Student: The target is a YCII-related domain-containing protein from a Candidatus Bathyarchaeota archaeon, and the binder is a nanobody.

Target sequence: MKFDEFTVSFLLARPDAPKLREAEGNRLQDAHLRYLSKLHDEGNLLAPGPVIGPRTHPLRGFCIFRVPPDEAKKLMEDDPMFKAGRHIHEHHPWMVPTGVISFPKSHLPVSTSEVSD

Starting nanobody: QVQLVESGGGSVQAGGSLRLSCAASGYTSSIIVMAWFRQAPGKGDERVAVIFKGSGSTNYADSVKGRFTISQDNAKNTVYLQMNSLKPEDTALYYCASLLKANLFSGDMNWGQGTQVTVSS

Backbone model:
Amino acid sequence: MKFDEFTVSFLLARPDAPKLREAEGNRLQDAHLRYLSKLHDEGNLLAPGPVIGPRTHPLRGFCIFRVPPDEAKKLMEDDPMFKAGRHIHEHHPWMVPTGVISFPKSHLPVSTSEVSD
Amino acid sequence: QVQLVESGGGSVQAGGSLRLSCAASGYTSSIIVMAWFRQAPGKGDERVAVIFKGSGSTNYADSVKGRFTISQDNAKNTVYLQMNSLKPEDTALYYCASLLKANLFSGDMNWGQGTQVTVSS
Repeated sequence: MKFDEFTVSFLLARPDAPKLREAEGNRLQDAHLRYLSKLHDEGNLLAPGPVIGPRTHPLRGFCIFRVPPDEAKKLMEDDPMFKAGRHIHEHHPWMVPTGVISFPKSHLPVSTSEVSD
Repeated sequence: QVQLVESGGGSVQAGGSLRLSCAASGYTSSIIVMAWFRQAPGKGDERVAVIFKGSGSTNYADSVKGRFTISQDNAKNTVYLQMNSLKPEDTALYYCASLLKANLFSGDMNWGQGTQVTVSS
């Protein structure tokens, strides 16, 4: 059996994340969406998404990357949300039997105005 | 910013019903997901019910499926949890959460304070 190799990256809440002013928070959210969309368009980020989990657990979302964990780490350190100290990231190799999953390219939103209700 | 206020909690005998409300205020047009969680004494939090506002899809914990129904009233910016056939094991602090468009990838959510539900045998 052959395996495809990806990186799974967990986005974890920081308990001591600094509070942001409303205007800076909005700008930061738009920059974050643009950055992840860029990584997706480049083929590095295969799938991002939120996890709807309890407040007592730090998991907020995860991403699947085409690139190895060290490279995913470097890419995610340039994420505006990470640079603002909002999250901790964990990057792990993830192996999936070849043919079980595919990642067709899709449009990701580049601003909050593109997210459907 | 979105603020969430839960109401409708209380004490009820086993087999009874309660309806919880989660009233959202502030930047409510940006909400894409609403959810109910519960925290029982000495236990971790449990995701009870989720509603995806775009599709209208719902998801329930196995422990409440068939007994609980999540619904929404968009005119009032309120989400409800109808709880039927209540059991003592349903005793918990129930709180709601919202995911905003802006947090789509970060997963950060807004949390309510919660409303206590107590089910006696």

How does it sit?

Tutor: All structures and binding effects here come from computation, not experiment. Numbering runs sequentially along each chain, without an antibody scheme. The nanobody's CDR3 places F105 among target H32, L33, L36, P48, L108 and P109, with L104 against target P50 and V115. Framework residues, including F37, R47 and W111, cover the target loop from I52 to T56.

Student: Nanobody S106, in CDR3, only grazes the target around Q29, M81 and H87. What does S106Q do?

Tutor: Predicted binding is essentially unchanged. Glutamine reaches target M81 and H87, but the nanobody's K101 salt bridge and L104 contact with target V115 disappear, perhaps cancelling the gain. The starting design remains the baseline.

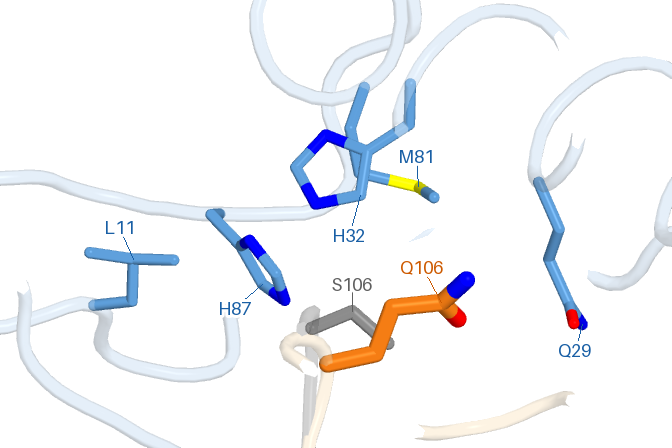
S106Q with target L11, Q29, H32, M81 and H87; in close-ups, the old side chain is gray, the new one orange and the target blue. Throughout, dashed lines are the polar contacts of just the one model drawn; the text goes by what most predictions agree on, which may be fewer bonds.

Student: S29, in CDR1, skims target D117. What about S29D?

Tutor: The calculation has no real preference. Aspartate finds no lasting partner, suggesting a peripheral position. The baseline stands.

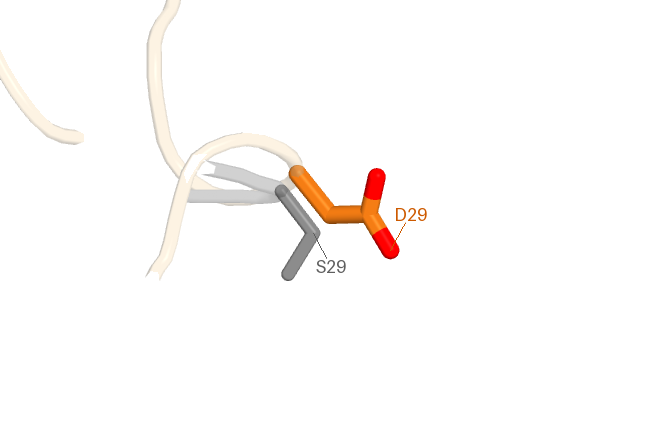
S29D, with no target residue near enough to draw.

Student: Suppose A102R, F105Y and S106Q come together in CDR3. A102 brushes target Q29 and T112, F105 occupies its largely hydrophobic patch, and S106 makes only glancing contact.

Tutor: This mutant is predicted to strengthen binding and becomes the baseline. R102 hydrogen-bonds to target N26 and, through its backbone, Q29. Y105 keeps target L33, L36 and P48, while Q106 bonds to Q29 and meets H87. Polar links to the target helix probably help, though no single replacement can take the credit.

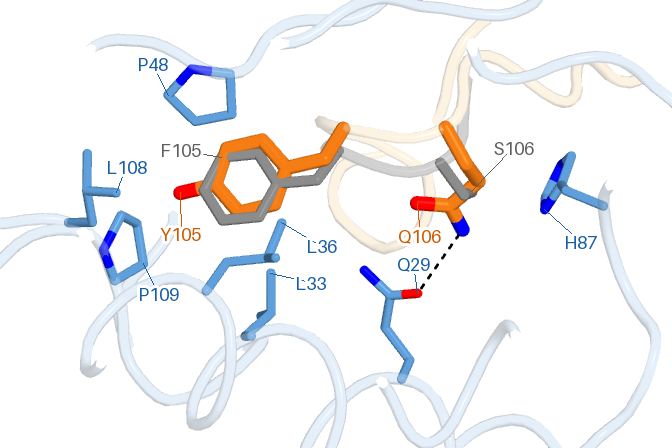
F105Y and S106Q with target Q29, L33, L36, P48 and H87.

Student: Y105 now rests against target L33, L36 and P48. How does Y105E fare?

Tutor: The modelled interface deteriorates, so tyrosine stays. Glutamate retains target L36 and P48 but loses L33. A charge probably suits this greasy patch less than a broad ring does.

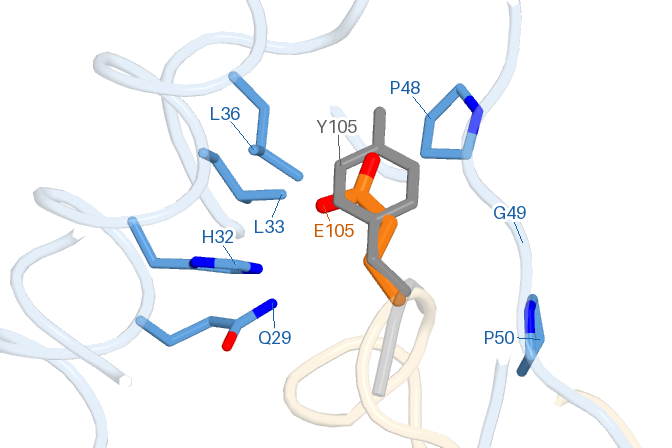
Y105E with target H32, L33, L36 and P48.

Student: I32, in CDR1, has no persistent target contact. And I32L?

Tutor: It is expected to enhance affinity and joins the baseline. Leucine reaches target V115, while the nanobody's K101 backbone gains a hydrogen bond to target Q29. Branching farther from the backbone may let leucine reach a surface that isoleucine misses.

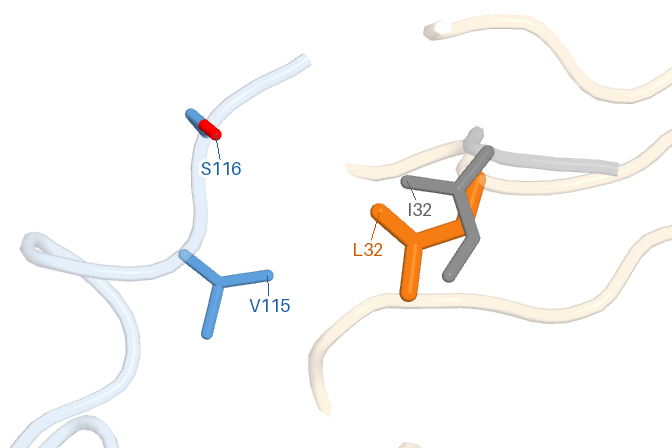
I32L with target V115 and S116.

Student: G54, in CDR2, lies at the fringe near target D117. What happens with G54E?

Tutor: Predicted binding is much weaker, and glycine stays. Glutamate gains no steady partner, and the new L32 contact and K101 hydrogen bond vanish. Repulsion from target D117 or lost glycine flexibility could be responsible, but the contacts don't settle it.

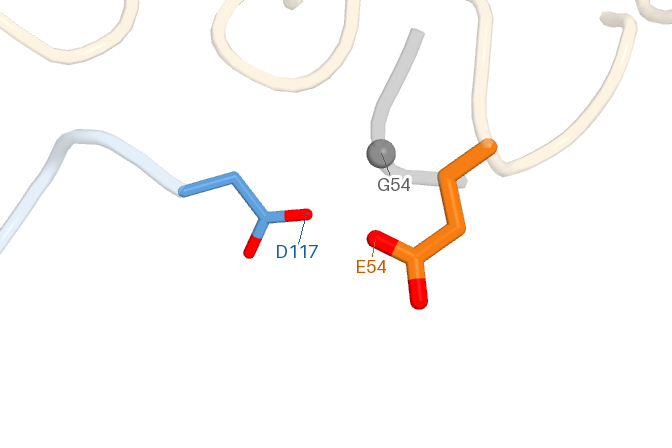
G54E with target D117.

Student: Consider R102A, Y105F and M109L. The R102 backbone bonds to target Q29, Y105 meets H32, L33, L36 and P48, and M109, also in CDR3, touches target I52.

Tutor: The calculation strongly disfavors this mutant, leaving the baseline intact. L109 still touches target I52 and F105 keeps most of the patch, but A102 loses the Q29 bond, and nanobody L32 leaves target V115. A looser hold on the helix is plausible, though the replacements cannot be separated.

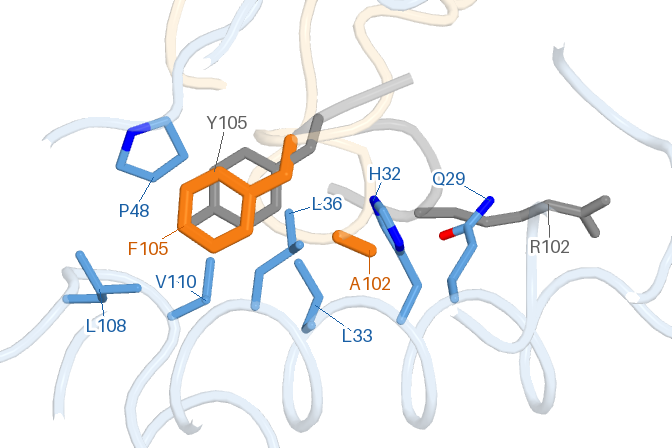
Y105F and R102A with target Q29, H32, L33, L36 and P48.

Student: K101, in CDR3, touches target V115 and bonds to its backbone, while its own backbone bonds to target Q29. What follows from K101P?

Tutor: The modelled interface improves, and proline enters the baseline. It keeps the Q29 bond and nestles against target V115 and S116, while nanobody S30 gains a bond to the S116 backbone. A compact side chain may let the surfaces sit closer.

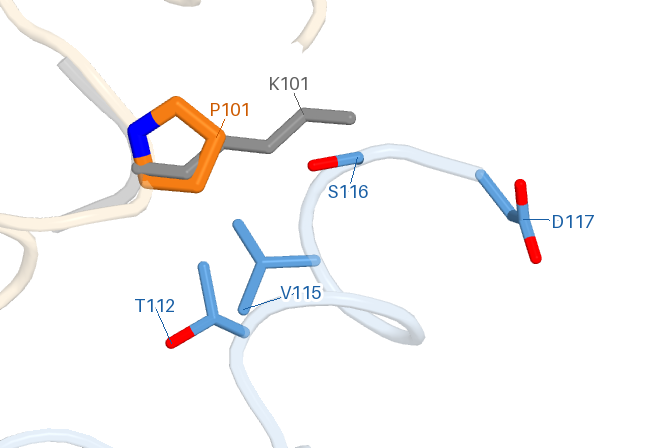
K101P with target T112, V115, S116 and D117.

Student: What about L32F, R102L and L104H together? L32 touches target V115, R102 bonds to target G25, N26 and Q29, and L104 lies against target P50 and V115.

Tutor: They are expected to reduce affinity sharply, so none is kept. The pose shifts: F32 loses steady contact, L102 moves to target L33, P48 and P109, and H104 only skims target G49 and R60. Losing polar and hydrophobic anchors together probably dislodges CDR3.

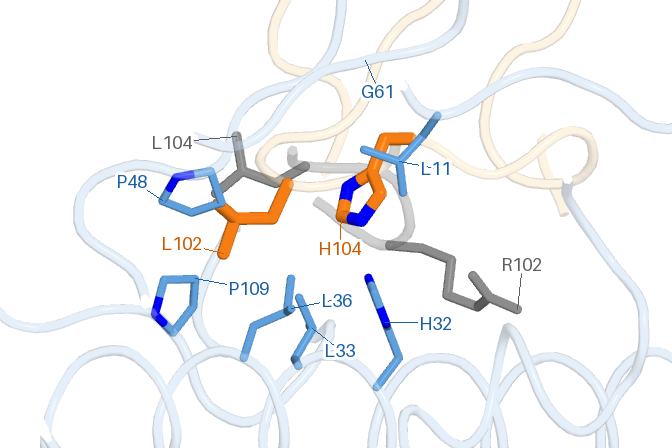
R102L and L104H with target L33, L36, P48 and P109, the old binder overlaid on the new pose.

Student: And L32F alone, replacing the leucine beside target V115?

Tutor: It is predicted to weaken binding, though less than the combination, and leucine stays. Phenylalanine still touches V115, but nanobody S30 loses its bond to target S116. The ring may be too bulky here.

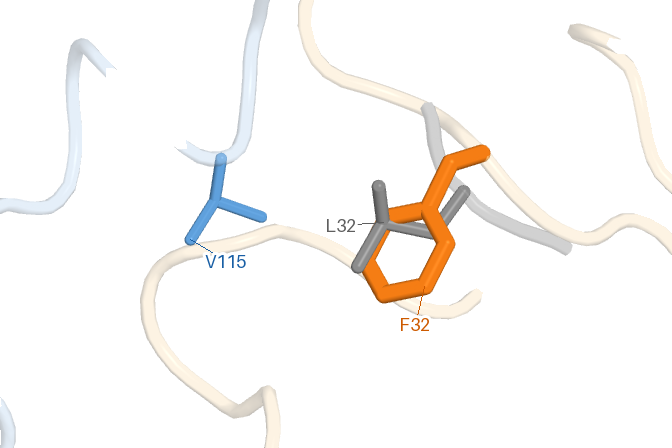
L32F with target V115.

Student: L104 spans target P50 and V115. Does L104M change anything?

Tutor: Predicted binding is weaker, so the baseline holds. Methionine keeps target V115 but trades P50 for P109. Its unbranched chain may fill the space less snugly.

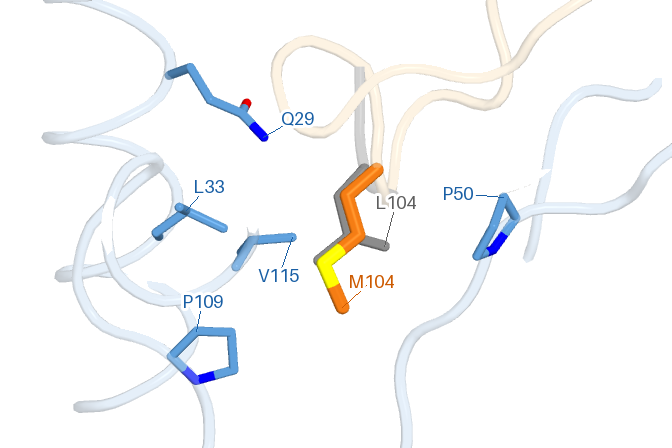
L104M with target P50, P109 and V115.

Student: Take P101Y, Y105N and G107S, all in CDR3. P101 meets target Q29, V115 and S116, Y105 covers the patch around target L36, and G107 brushes target P50 and R60.

Tutor: The modelled interface deteriorates severely, and the mutant is dropped. No reliable arrangement emerges, so its contacts cannot be read. Crowding at 101 and 107, or losing the ring at 105, are only possibilities.

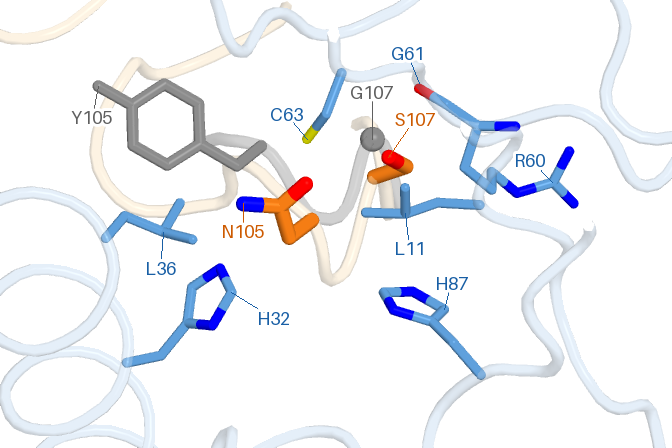
Y105N and G107S with target L11, H32, L36, R60 and H87.

Student: How about L104Y, D108N and M109Y? L104 touches target P50 and V115, and M109 target I52. D108, in CDR3, forms salt bridges with target R60 and R86 and bonds to H87.

Tutor: Predicted binding is far weaker, and the baseline is retained. Y104 keeps leucine's partners and Y109 bonds to the backbone of target V51 and I52, but neutral N108 nearly loses touch with R60, R86 and H87. The missing charge is a likely cost, although either tyrosine could contribute.

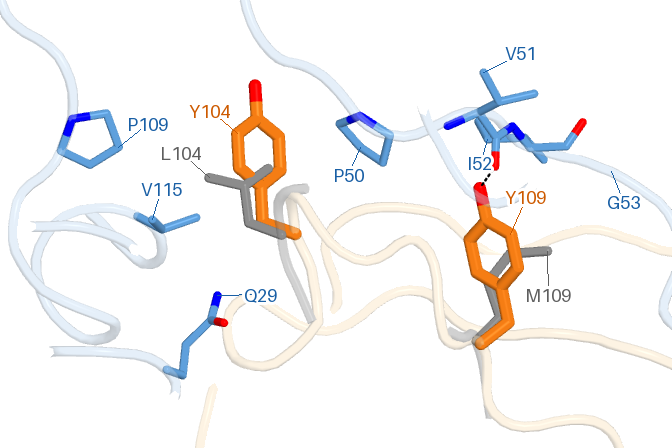
L104Y and M109Y with target P50, V51, I52 and V115.

Student: What does L104W do in that space between target P50 and V115?

Tutor: It is heavily disfavored by the calculation and is not kept. Tryptophan adds target P48 and P109 to those partners, yet the nanobody's P101 backbone loses its bond to target Q29. Its bulk may displace the loop, so touching more need not mean fitting better.

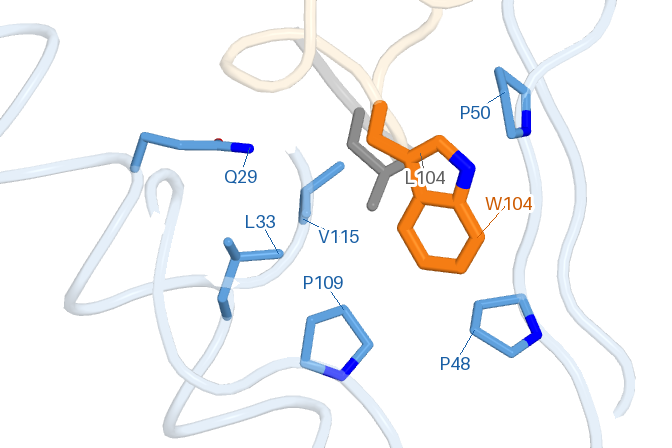
L104W with target Q29, P48, P50, P109 and V115.

Student: Suppose R102L, L104W and D108Y are combined. R102 holds target G25, N26 and Q29, L104 meets P50 and V115, and D108 pairs with the target arginines.

Tutor: This is predicted to weaken binding greatly, so nothing carries forward. L102 keeps the backbone bond to target Q29 but loses the bonds to G25 and N26. W104 adds target L33 and P109, and Y108 exchanges salt bridges for bonds to the backbone of target R14 and R86. Since L104W alone is so costly, the other replacements' share is unclear.

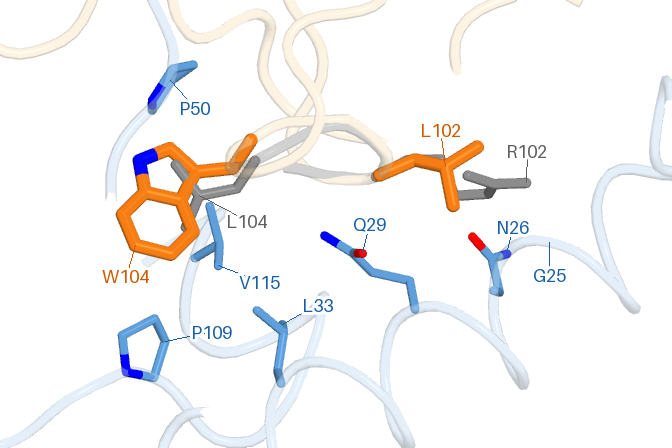
L104W and R102L with target G25, N26, Q29, P50 and V115.

Student: P101 sits against target V115 and S116, its backbone bonded to Q29. And P101T?

Tutor: Expected affinity is about the same, and proline stays. Threonine preserves the Q29 bond and V115 contact, suggesting that compactness matters more than proline's ring.

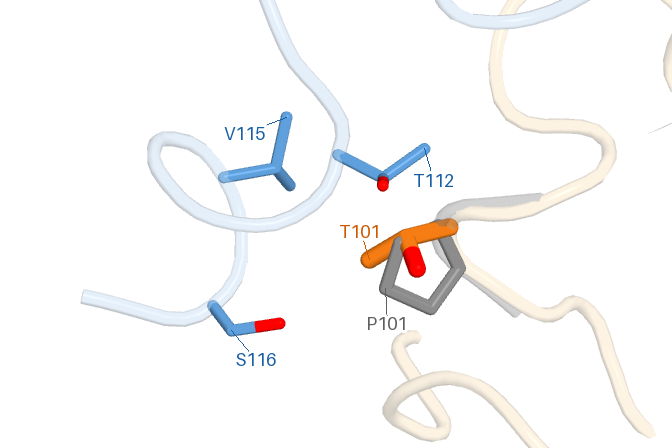
P101T with target T112, V115 and S116.

Student: How does R102Y fare, given arginine's bonds to target G25, N26 and Q29?

Tutor: It is expected to reduce affinity, so arginine remains. Tyrosine leans on target N26 without any of those bonds. A rigid ring probably cannot match arginine's flexible reach and hydrogen-bond donors.

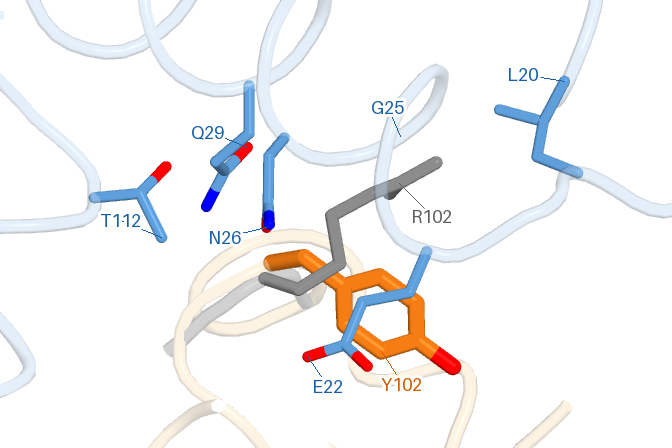
R102Y with target G25, N26 and Q29.

Student: S29 now lightly touches target S116. What about S29T?

Tutor: The modelled interface is effectively no better or worse, and serine stays. Threonine makes firmer contact with S116, apparently too peripheral to matter.

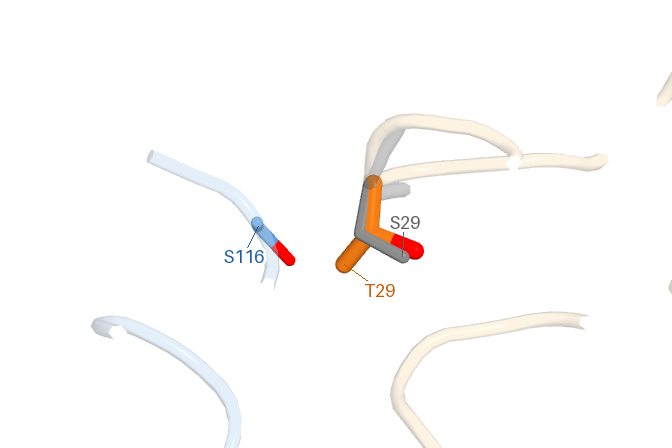
S29T with target S116.

Student: And L104I, where leucine bridges target P50 and V115?

Tutor: The calculation disfavors it, and leucine is retained. Isoleucine keeps V115 but loses P50, probably because branching next to the backbone changes its reach.

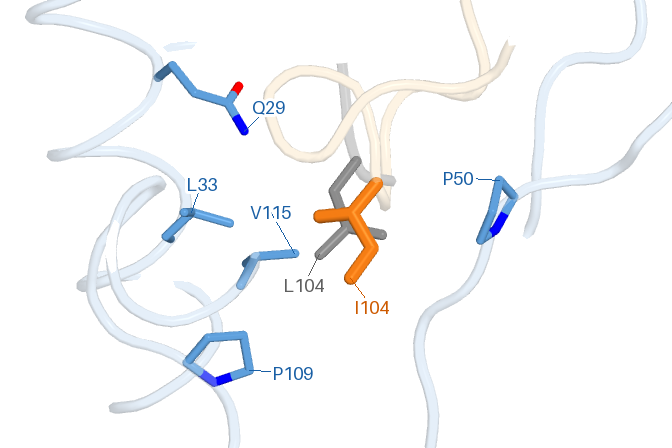
L104I with target P50, P109 and V115.

Student: Which design comes out best overall?

Tutor: The baseline carrying I32L, K101P, A102R, F105Y and S106Q. Its predicted binding is much stronger than the starting design's, and its interface is modelled with confidence.

Final nanobody: QVQLVESGGGSVQAGGSLRLSCAASGYTSSILVMAWFRQAPGKGDERVAVIFKGSGSTNYADSVKGRFTISQDNAKNTVYLQMNSLKPEDTALYYCASLLPRNLYQGDMNWGQGTQVTVSS

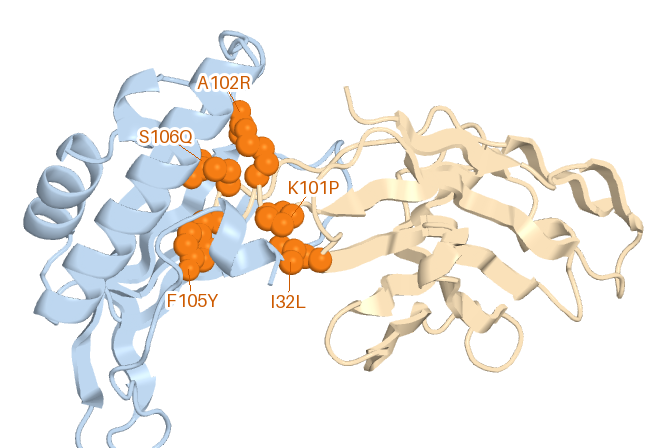
The whole final complex, target pale blue and binder pale orange, with side chains that differ from the start as orange spheres.

Student: So what does this target want from a binder?

Tutor: The predictions favor a closely fitted CDR3. At nanobody position 105 they favor an aromatic ring against target H32, L33, L36 and P48, and at 104 leucine between target P50 and V115. Leucine at 32 and a compact proline or threonine at 101 also meet target V115.

Around this core, they favor arginine at 102 for hydrogen bonds to the target helix at G25, N26 and Q29. Aspartate at 108 complements target R60 and R86, though it is only replaced in combinations. Glutamine at 106 reaches target H32 and H87 but shows no predicted benefit alone. The framework covers the target's I52 to T56 loop, with its preferences untested, while nanobody position 29 tolerates both replacements tried.

The predictions argue against glutamate at 54 or 105, phenylalanine at 32, tyrosine at 102, and reshaping or enlarging leucine 104, even when the replacement touches more of the target.